Q: The target is the ribosomal silencing factor RsfS from Gammaproteobacteria: MKNSDLKLICLDTLDDMKAKDVLALDIRGVSGFADWFIIATASSSRNAKAVSNKIIEAVKSNQLHVIGVEGQEDSEWVLIDCGDVVVNVMQQDTREFYDLESLWGETTLISA

The starting antibody Fv, with its heavy (HC) and light (LC) chains each numbered sequentially, is: VH: QVQLQESGPGLVKPSQTLSLTCSFSGFSPSKKIIEDGWIRQPSGKGLEWLAYILQYYVWQYNPSLKSRLTISKDTSKNQVSLKITSVTAADTAVYFCARARKLYLEYWGQGTLVTVSS VL: DIQMTQSTSSLSASVGDRVTITCRASQRINNYLAWYQQKPGKAVKLLIYYASSLQSGVPSRFSGSGSGTDYTLTISSLQQEDFATYFCQQYRRFPVTFGQGTKLEIK

The predicted pose of the binder on its target:
Amino acid sequence: MKNSDLKLICLDTLDDMKAKDVLALDIRGVSGFADWFIIATASSSRNAKAVSNKIIEAVKSNQLHVIGVEGQEDSEWVLIDCGDVVVNVMQQDTREFYDLESLWGETTLISA
Amino acid sequence: QVQLQESGPGLVKPSQTLSLTCSFSGFSPSKKIIEDGWIRQPSGKGLEWLAYILQYYVWQYNPSLKSRLTISKDTSKNQVSLKITSVTAADTAVYFCARARKLYLEYWGQGTLVTVSS
Amino acid sequence: DIQMTQSTSSLSASVGDRVTITCRASQRINNYLAWYQQKPGKAVKLLIYYASSLQSGVPSRFSGSGSGTDYTLTISSLQQEDFATYFCQQYRRFPVTFGQGTKLEIK
Repeated sequence: MKNSDLKLICLDTLDDMKAKDVLALDIRGVSGFADWFIIATASSSRNAKAVSNKIIEAVKSNQLHVIGVEGQEDSEWVLIDCGDVVVNVMQQDTREFYDLESLWGETTLISA
Repeated sequence: QVQLQESGPGLVKPSQTLSLTCSFSGFSPSKKIIEDGWIRQPSGKGLEWLAYILQYYVWQYNPSLKSRLTISKDTSKNQVSLKITSVTAADTAVYFCARARKLYLEYWGQGTLVTVSS
Repeated sequence: DIQMTQSTSSLSASVGDRVTITCRASQRINNYLAWYQQKPGKAVKLLIYYASSLQSGVPSRFSGSGSGTDYTLTISSLQQEDFATYFCQQYRRFPVTFGQGTKLEIK
């Protein structure tokens, strides 16, 4: 299993699903849990659920494992743990509130 | 009924590590993002936020204590833990765990007193 | 850091009184403000979130108002069980911070 393959599977799926404002953060040097932290915007909870399901399917269909999924019922923020890659599919207002992209470089608002 | 229960050592010697566990019960299983946090209150003083864990891999610490704090979550046991290293008398407080929604603290535990003897 | 100031540390009142507790933030917090009630030996209780939204199960005599930097908690007709310490909390920016508390005592 290669980190670059997993990252590309997730990014290609997000592109295919027309997810918006996709950001891939290289966190290898600042975290111990993953290599890539991907954040994407979904247009609605229905869209977030559909996007997250497609990522799960794409990862599994490439004989890779999804370690965990959180937040799918509400789908305001779905976190998909694929091991070396963690994908976050978020509605716009939720993404702005938590501001996850500043987590690794700033000490102000966690995105949380 | 929803309950949060802190468990801690009661008494800790200076320079040791303080370990706390919060057990959650009465919550329905949820696919929502589960936000949990730790807050402390020294005797007769205000509340100080210590840490949040928002997802399994998304956490934040109070910057004033960040180097001494570790928060962790055990989903299989419905537990969240906090460690504070190198404690001093200044760490003597009542420690609360809480479950948050969008960073406001919706449910709190009853609190557990930890005394650092000097 | 955003400092939260409760200008009154202690307040005396009688059952039936209308009580107002104030909280000021050192910068605008966009209504990301919560109010809590603390009694000795009890779990802290959420009263108000998002400045004015009443938490489920909280009596309607409690209300919140304000915007920008200035916020208030109002108890319209004080009851015996309302004697407690009240804290505000901002959750607009990390670190989340609390006011120092206002203790409401029986007159």

A: Every structure and binding effect discussed here is computed, not measured.

Q: HC Ile33 rests against target Glu70, Gly71 and Trp77. Does HC I33T make a better or a worse binder?

A: Neither; predicted binding stays comparable, so the parent stands. The threonine hydrogen-bonds to the backbone of target Trp77, and HC Tyr56 gains a backbone hydrogen bond with target Glu70. These bonds may offset the lost packing.

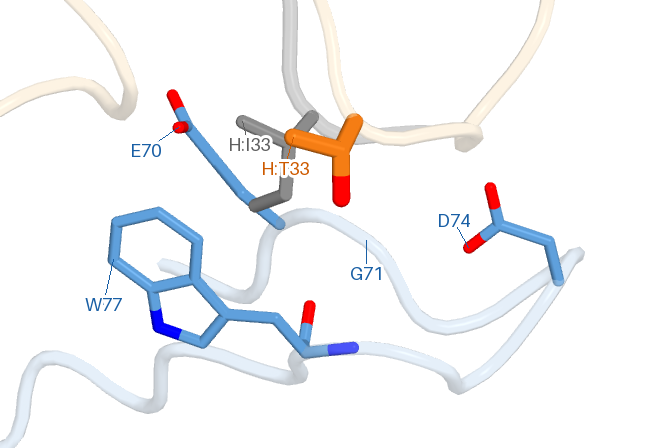
HC I33T beside target Glu70, Gly71, Asp74 and Trp77, with the old side chain gray, the new one orange and target residues blue. These views use one predicted model apiece and draw its polar contacts as dashes; the discussion ignores those that don't recur across predictions.

Q: HC Gln55 lies against target Glu70, Trp77 and Leu79. Is HC Q55L tolerated without loss of affinity?

A: Yes, with predicted affinity about unchanged, and the parent stays. Leucine keeps target Glu70 and Leu79, but both it and HC Val58 lose target Trp77. A new salt bridge from HC Arg101 to target Glu76 may compensate.

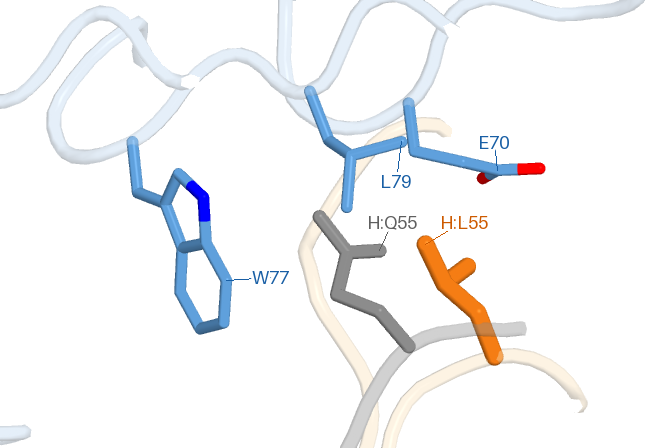
HC Q55L with target Glu70, Trp77 and Leu79.

Q: LC Arg93 has no consistent contact with the target. Which bin does LC R93K go in: stronger, weaker or no change?

A: No change is predicted, and the swap is not kept. Lysine likewise finds no lasting partner, and exchanging two positive residues here probably matters little, although two HC packing contacts lapse elsewhere.

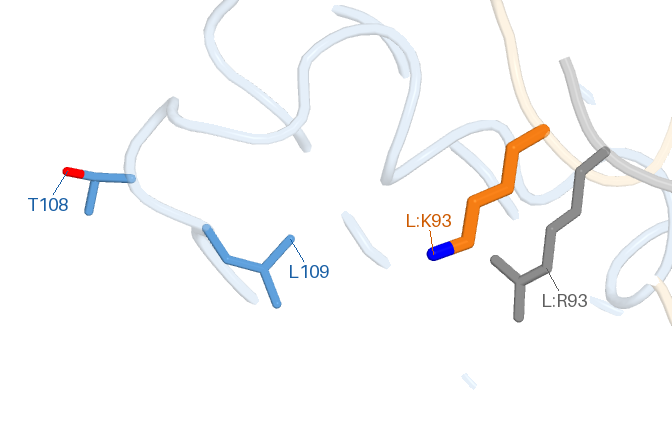
LC R93K with target Thr108 and Leu109.

Q: HC Lys32 grazes target Gly71 and Asp74, HC Lys102 forms a salt bridge with target Glu76, and LC Arg92 has no regular partner. How does HC K32N/K102I with LC R92W stack up against the parent?

A: Behind it in predicted binding. The variant cannot be placed reliably on the target. Losing the salt bridge is a plausible cause, but the three swaps cannot be separated.

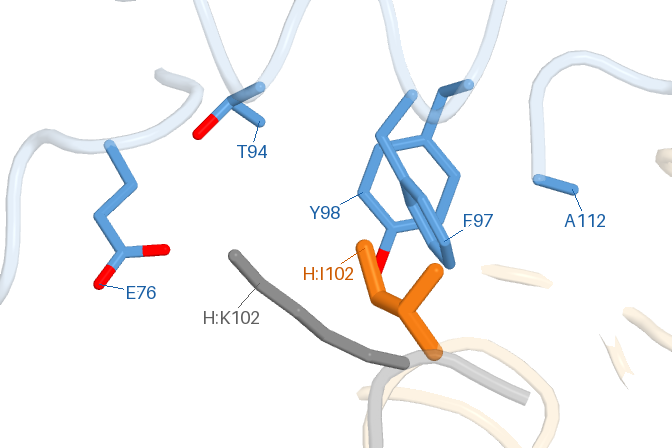
HC K102I, laid onto the parent's pose, with target Glu76, Thr94, Phe97 and Tyr98.

Q: HC Leu103 sits against target Phe97. Does HC L103F push affinity up or down?

A: Down, by prediction. No dependable binding geometry emerges, so contacts cannot explain the loss. The larger, rigid ring may fit poorly beside this target helix.

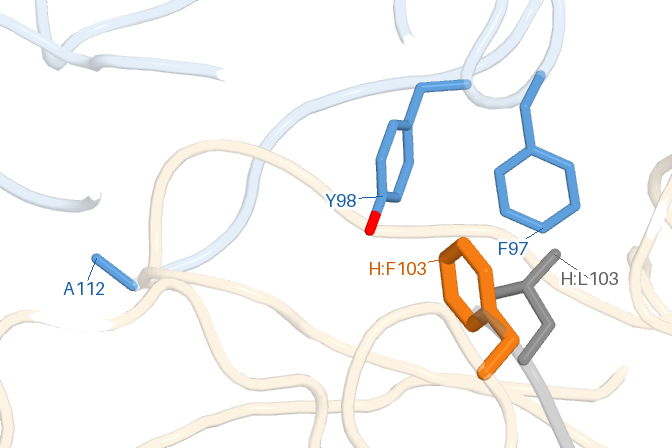
HC L103F with target Phe97, Tyr98 and Ala112.

Q: HC Tyr57, in CDR-H2, touches target Phe33 and Asp81 and hydrogen-bonds to the latter. Is the binder better or worse with HC Y57V?

A: Better in the prediction, and this becomes the parent. Valine settles on target Leu79 and the pose shifts. HC Gln55 gains a hydrogen bond to the backbone of target Trp77, HC Tyr56 reaches target Glu70, and HC Ile33 replaces HC Leu54 against target Tyr98, while contacts with target Gly71 go. A small hydrophobic side chain probably lets the loop sit better on the target's strands.

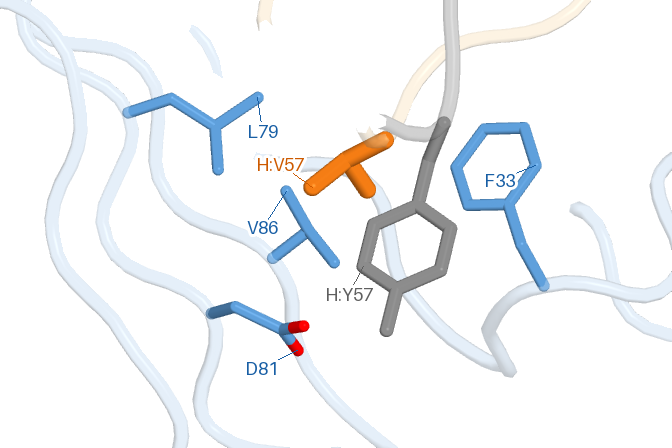
HC Y57V with target Phe33, Leu79, Asp81 and Val86.

Q: HC Trp59 hydrogen-bonds to the backbone of target Ser31 and covers target Gly32 and Phe33. Can the binder take HC W59P without losing affinity?

A: Yes, and predicted affinity even improves greatly, making this the parent. Proline keeps target Phe33, which HC Val57 now touches too. HC Val58 trades target Phe33 for Trp104, and HC Gln60 loses a hydrogen bond to the backbone of target Leu103. Proline may hold the loop in a suitable shape, or removing the bulky ring may ease the fit.

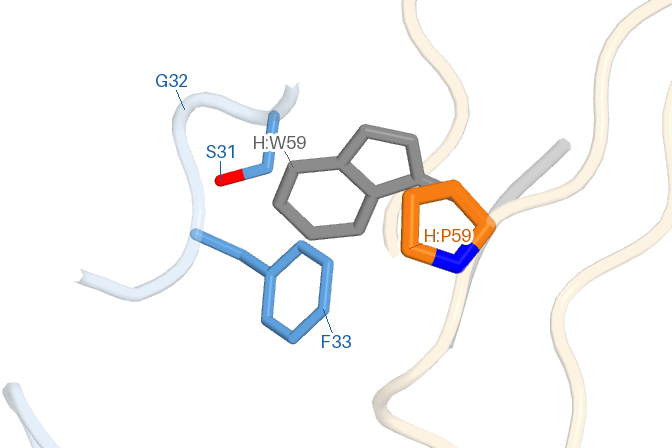
HC W59P with target Ser31, Gly32 and Phe33.

Q: HC Val58 contacts target Phe37 and Trp104. Would you class HC V58Y as stronger, weaker or unchanged?

A: Far weaker, as computed. Yet tyrosine reaches target Phe33, Phe37, Trp77, Leu79, Leu100, Leu103 and Trp104, and hydrogen-bonds to target Asn88. The added contacts do not explain the result. Fitting so large a ring into this hydrophobic patch may strain the interface, where HC Ile33 loses target Tyr98.

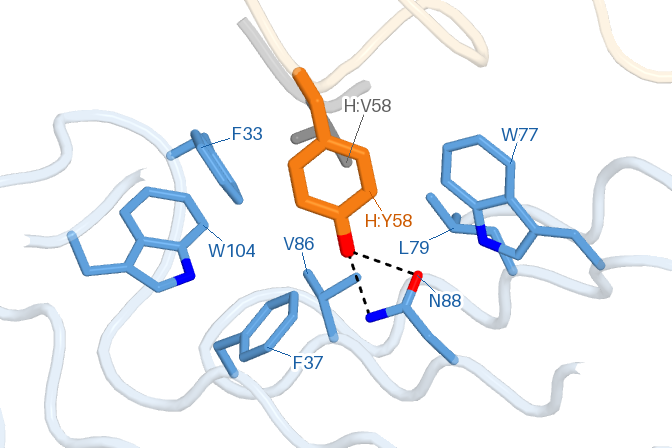
HC V58Y with target Phe33, Phe37, Trp77, Leu79, Asn88 and Trp104.

Q: In this parent, HC Lys102 leans on target Phe97. How does HC K102F compare on binding?

A: It is predicted to fall far behind, with no trustworthy placement on the target. A flexible, positive side chain probably suits this spot near target Glu76 better than a neutral ring.

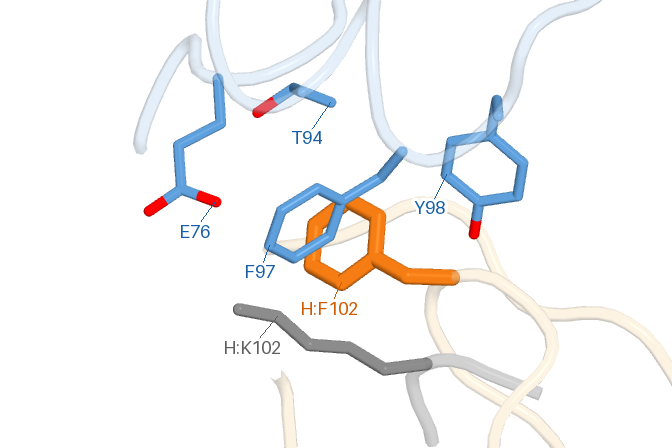
HC K102F with target Glu76, Thr94, Phe97 and Tyr98.

Q: HC Tyr56 rests on target Glu70. Which way does HC Y56N move affinity?

A: Up, by prediction, and the swap carries forward. Asparagine stays against target Glu70 and adds a hydrogen bond to it. Its compact amide likely partners this acidic residue better than the aromatic ring does.

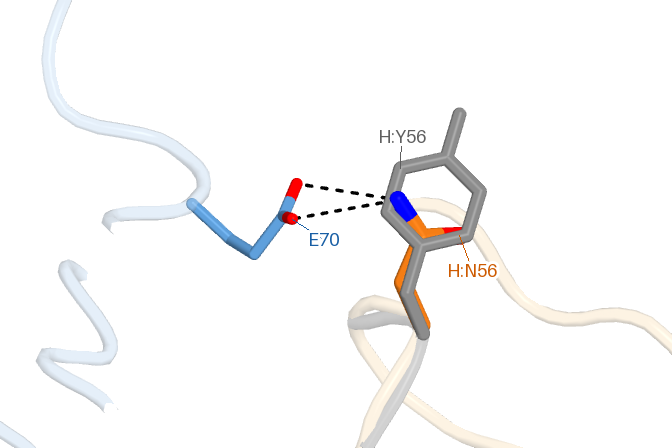
HC Y56N with target Glu70.

Q: HC Lys102 now has both a salt bridge to target Glu76 and contact with target Phe97. Does HC K102L give a better or a worse binder?

A: A worse one, as modelled. Leucine still touches target Phe97 but cannot form the salt bridge. Every design with a hydrophobic residue here falls behind, which suggests that the charge matters.

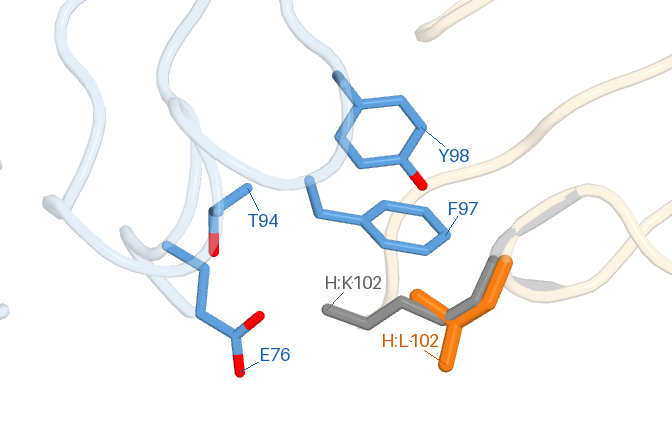
HC K102L with target Glu76, Thr94, Phe97 and Tyr98.

Q: LC Tyr32 also meets target Phe97. Is LC Y32M tolerated?

A: Yes, expected affinity is about the same, and the parent is retained. Methionine preserves the contact, so nonpolar surface may be enough here, with or without a ring.

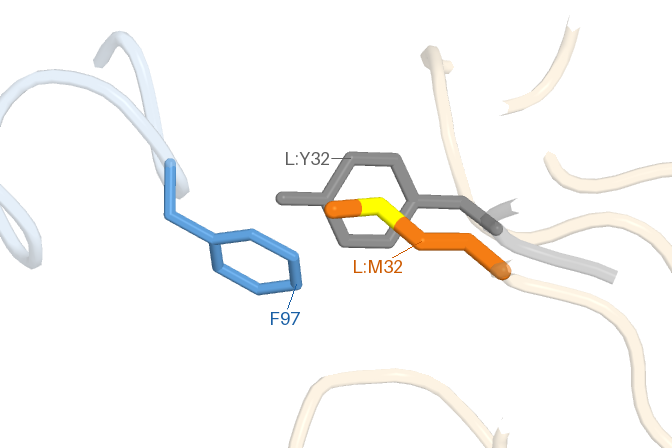
LC Y32M with target Phe97.

Q: HC Val57 touches target Phe33 and Leu79, HC Val58 touches target Phe37, and LC Tyr32 touches target Phe97. Where does HC V57L/V58A with LC Y32R belong: stronger, weaker or no change?

A: Far weaker in the prediction, and its position on the target is uncertain. Reshaping the valine pair could spoil the packing, and arginine brings charge to a nonpolar contact, but no single swap can be blamed.

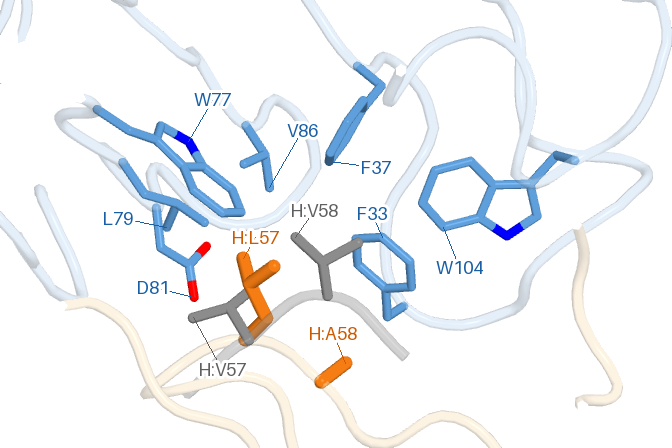
HC V57L/V58A with target Phe33, Phe37, Trp77, Leu79 and Trp104.

Q: HC Gln55 lies across target Glu70, Trp77 and Leu79 and hydrogen-bonds to that tryptophan's backbone. Does HC Q55W raise or lower affinity?

A: It lowers predicted affinity. The new residue keeps those contacts and adds target Gly71, but HC Asn56 loses both its hydrogen bond and its packing with target Glu70. The large ring probably displaces its neighbour.

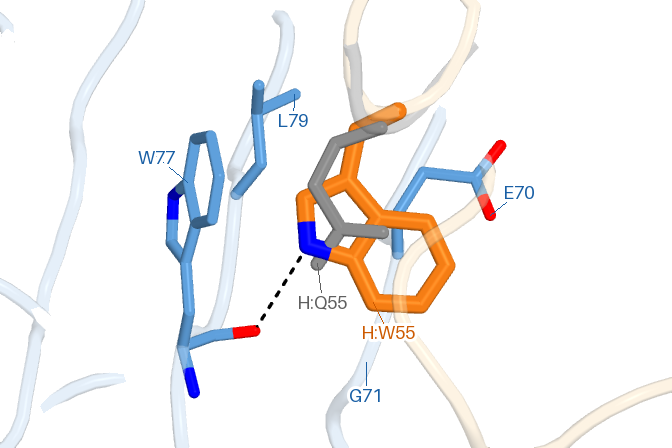
HC Q55W with target Glu70, Gly71, Trp77 and Leu79.

Q: HC Glu35 sits against target Tyr98 and hydrogen-bonds to it. How does HC E35R fare against the parent?

A: Far behind in computed binding, with no convincing bound arrangement. Glutamate can accept a hydrogen bond from a tyrosine hydroxyl, and the longer, positive arginine is unlikely to fill that role.

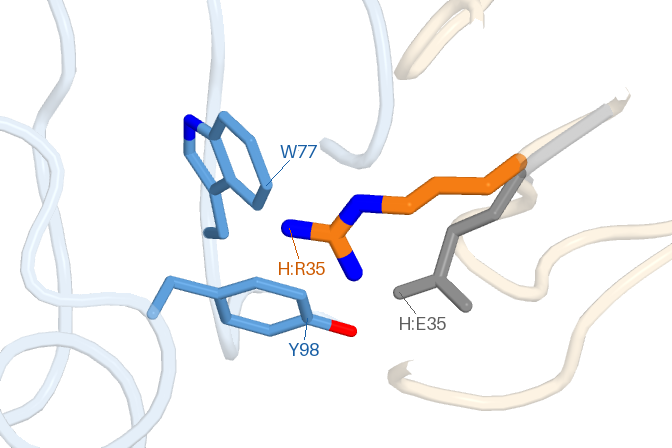
HC E35R, laid onto the parent's pose, with target Trp77 and Tyr98.

Q: HC Lys32 only brushes target Asp74, while HC Gln60 and LC Phe94 both contact target Leu103. Does HC K32G/Q60V with LC F94Y make the binder better or worse?

A: Better, by prediction, and all three swaps are kept. HC Gly32 skims target Gly71 and Asp74, and HC Val60 stays on target Leu103. LC Tyr94 keeps that leucine too, while resting on target Tyr98 and hydrogen-bonding to its backbone. HC Lys31 gains a backbone-to-backbone hydrogen bond with target Asp74. The new bonds may help, but the gain belongs to the set.

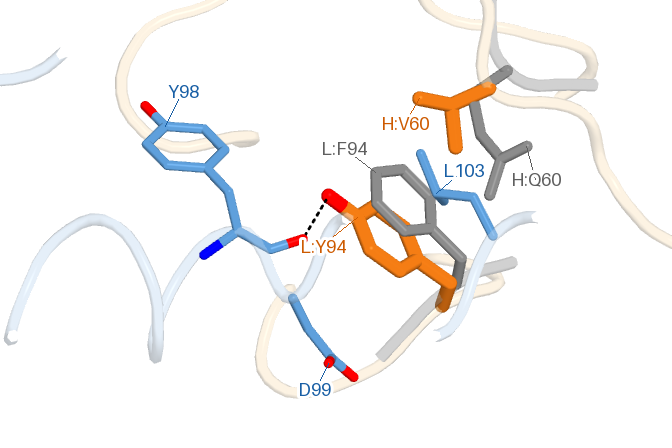
LC F94Y and HC Q60V with target Tyr98, Asp99 and Leu103.

Q: Which design ranks highest overall?

A: The one carrying HC K32G/Y56N/Y57V/W59P/Q60V and LC F94Y. It is predicted to bind far better than the start, with a confidently modelled interface. Its sequence is: VH: QVQLQESGPGLVKPSQTLSLTCSFSGFSPSKGIIEDGWIRQPSGKGLEWLAYILQNVVPVYNPSLKSRLTISKDTSKNQVSLKITSVTAADTAVYFCARARKLYLEYWGQGTLVTVSS VL: DIQMTQSTSSLSASVGDRVTITCRASQRINNYLAWYQQKPGKAVKLLIYYASSLQSGVPSRFSGSGSGTDYTLTISSLQQEDFATYFCQQYRRYPVTFGQGTKLEIK

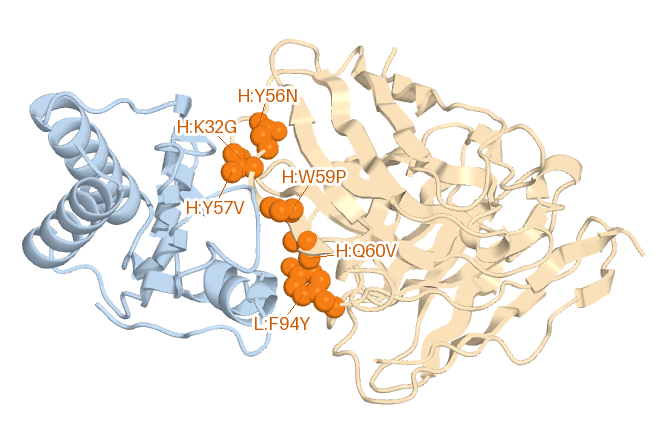
The whole final complex, with the target pale blue, the binder pale orange and side chains that differ from the start as orange spheres.

Q: What does this target want from a binder?

A: The predictions favor a compact CDR-H2, with HC Val57, Val58 and Pro59 on the hydrophobic patch of target Phe33, Phe37 and Leu79. Beside it they favor modest polar side chains: HC Asn56 bonds to target Glu70, and HC Gln55 to the backbone of target Trp77, though leucine at HC 55 is comparable in the starting design. HC Ile33 and Leu54 also cover target Trp77, and HC Lys31 holds the target loop at Glu73 and Asp74.

Around the target's helical residues, they favor HC Glu35 and LC Tyr94 hydrogen-bonding to target Tyr98, with HC Leu103 and either tyrosine or methionine at LC 32 against target Phe97. HC Lys102 adds packing there and a positive charge for target Glu76.

They disfavor large aromatics at HC 55, 57, 58, 59 and 103, hydrophobic replacements for HC Lys102, and charge reversal at HC Glu35. A side chain that touches more of this target can still lower predicted affinity.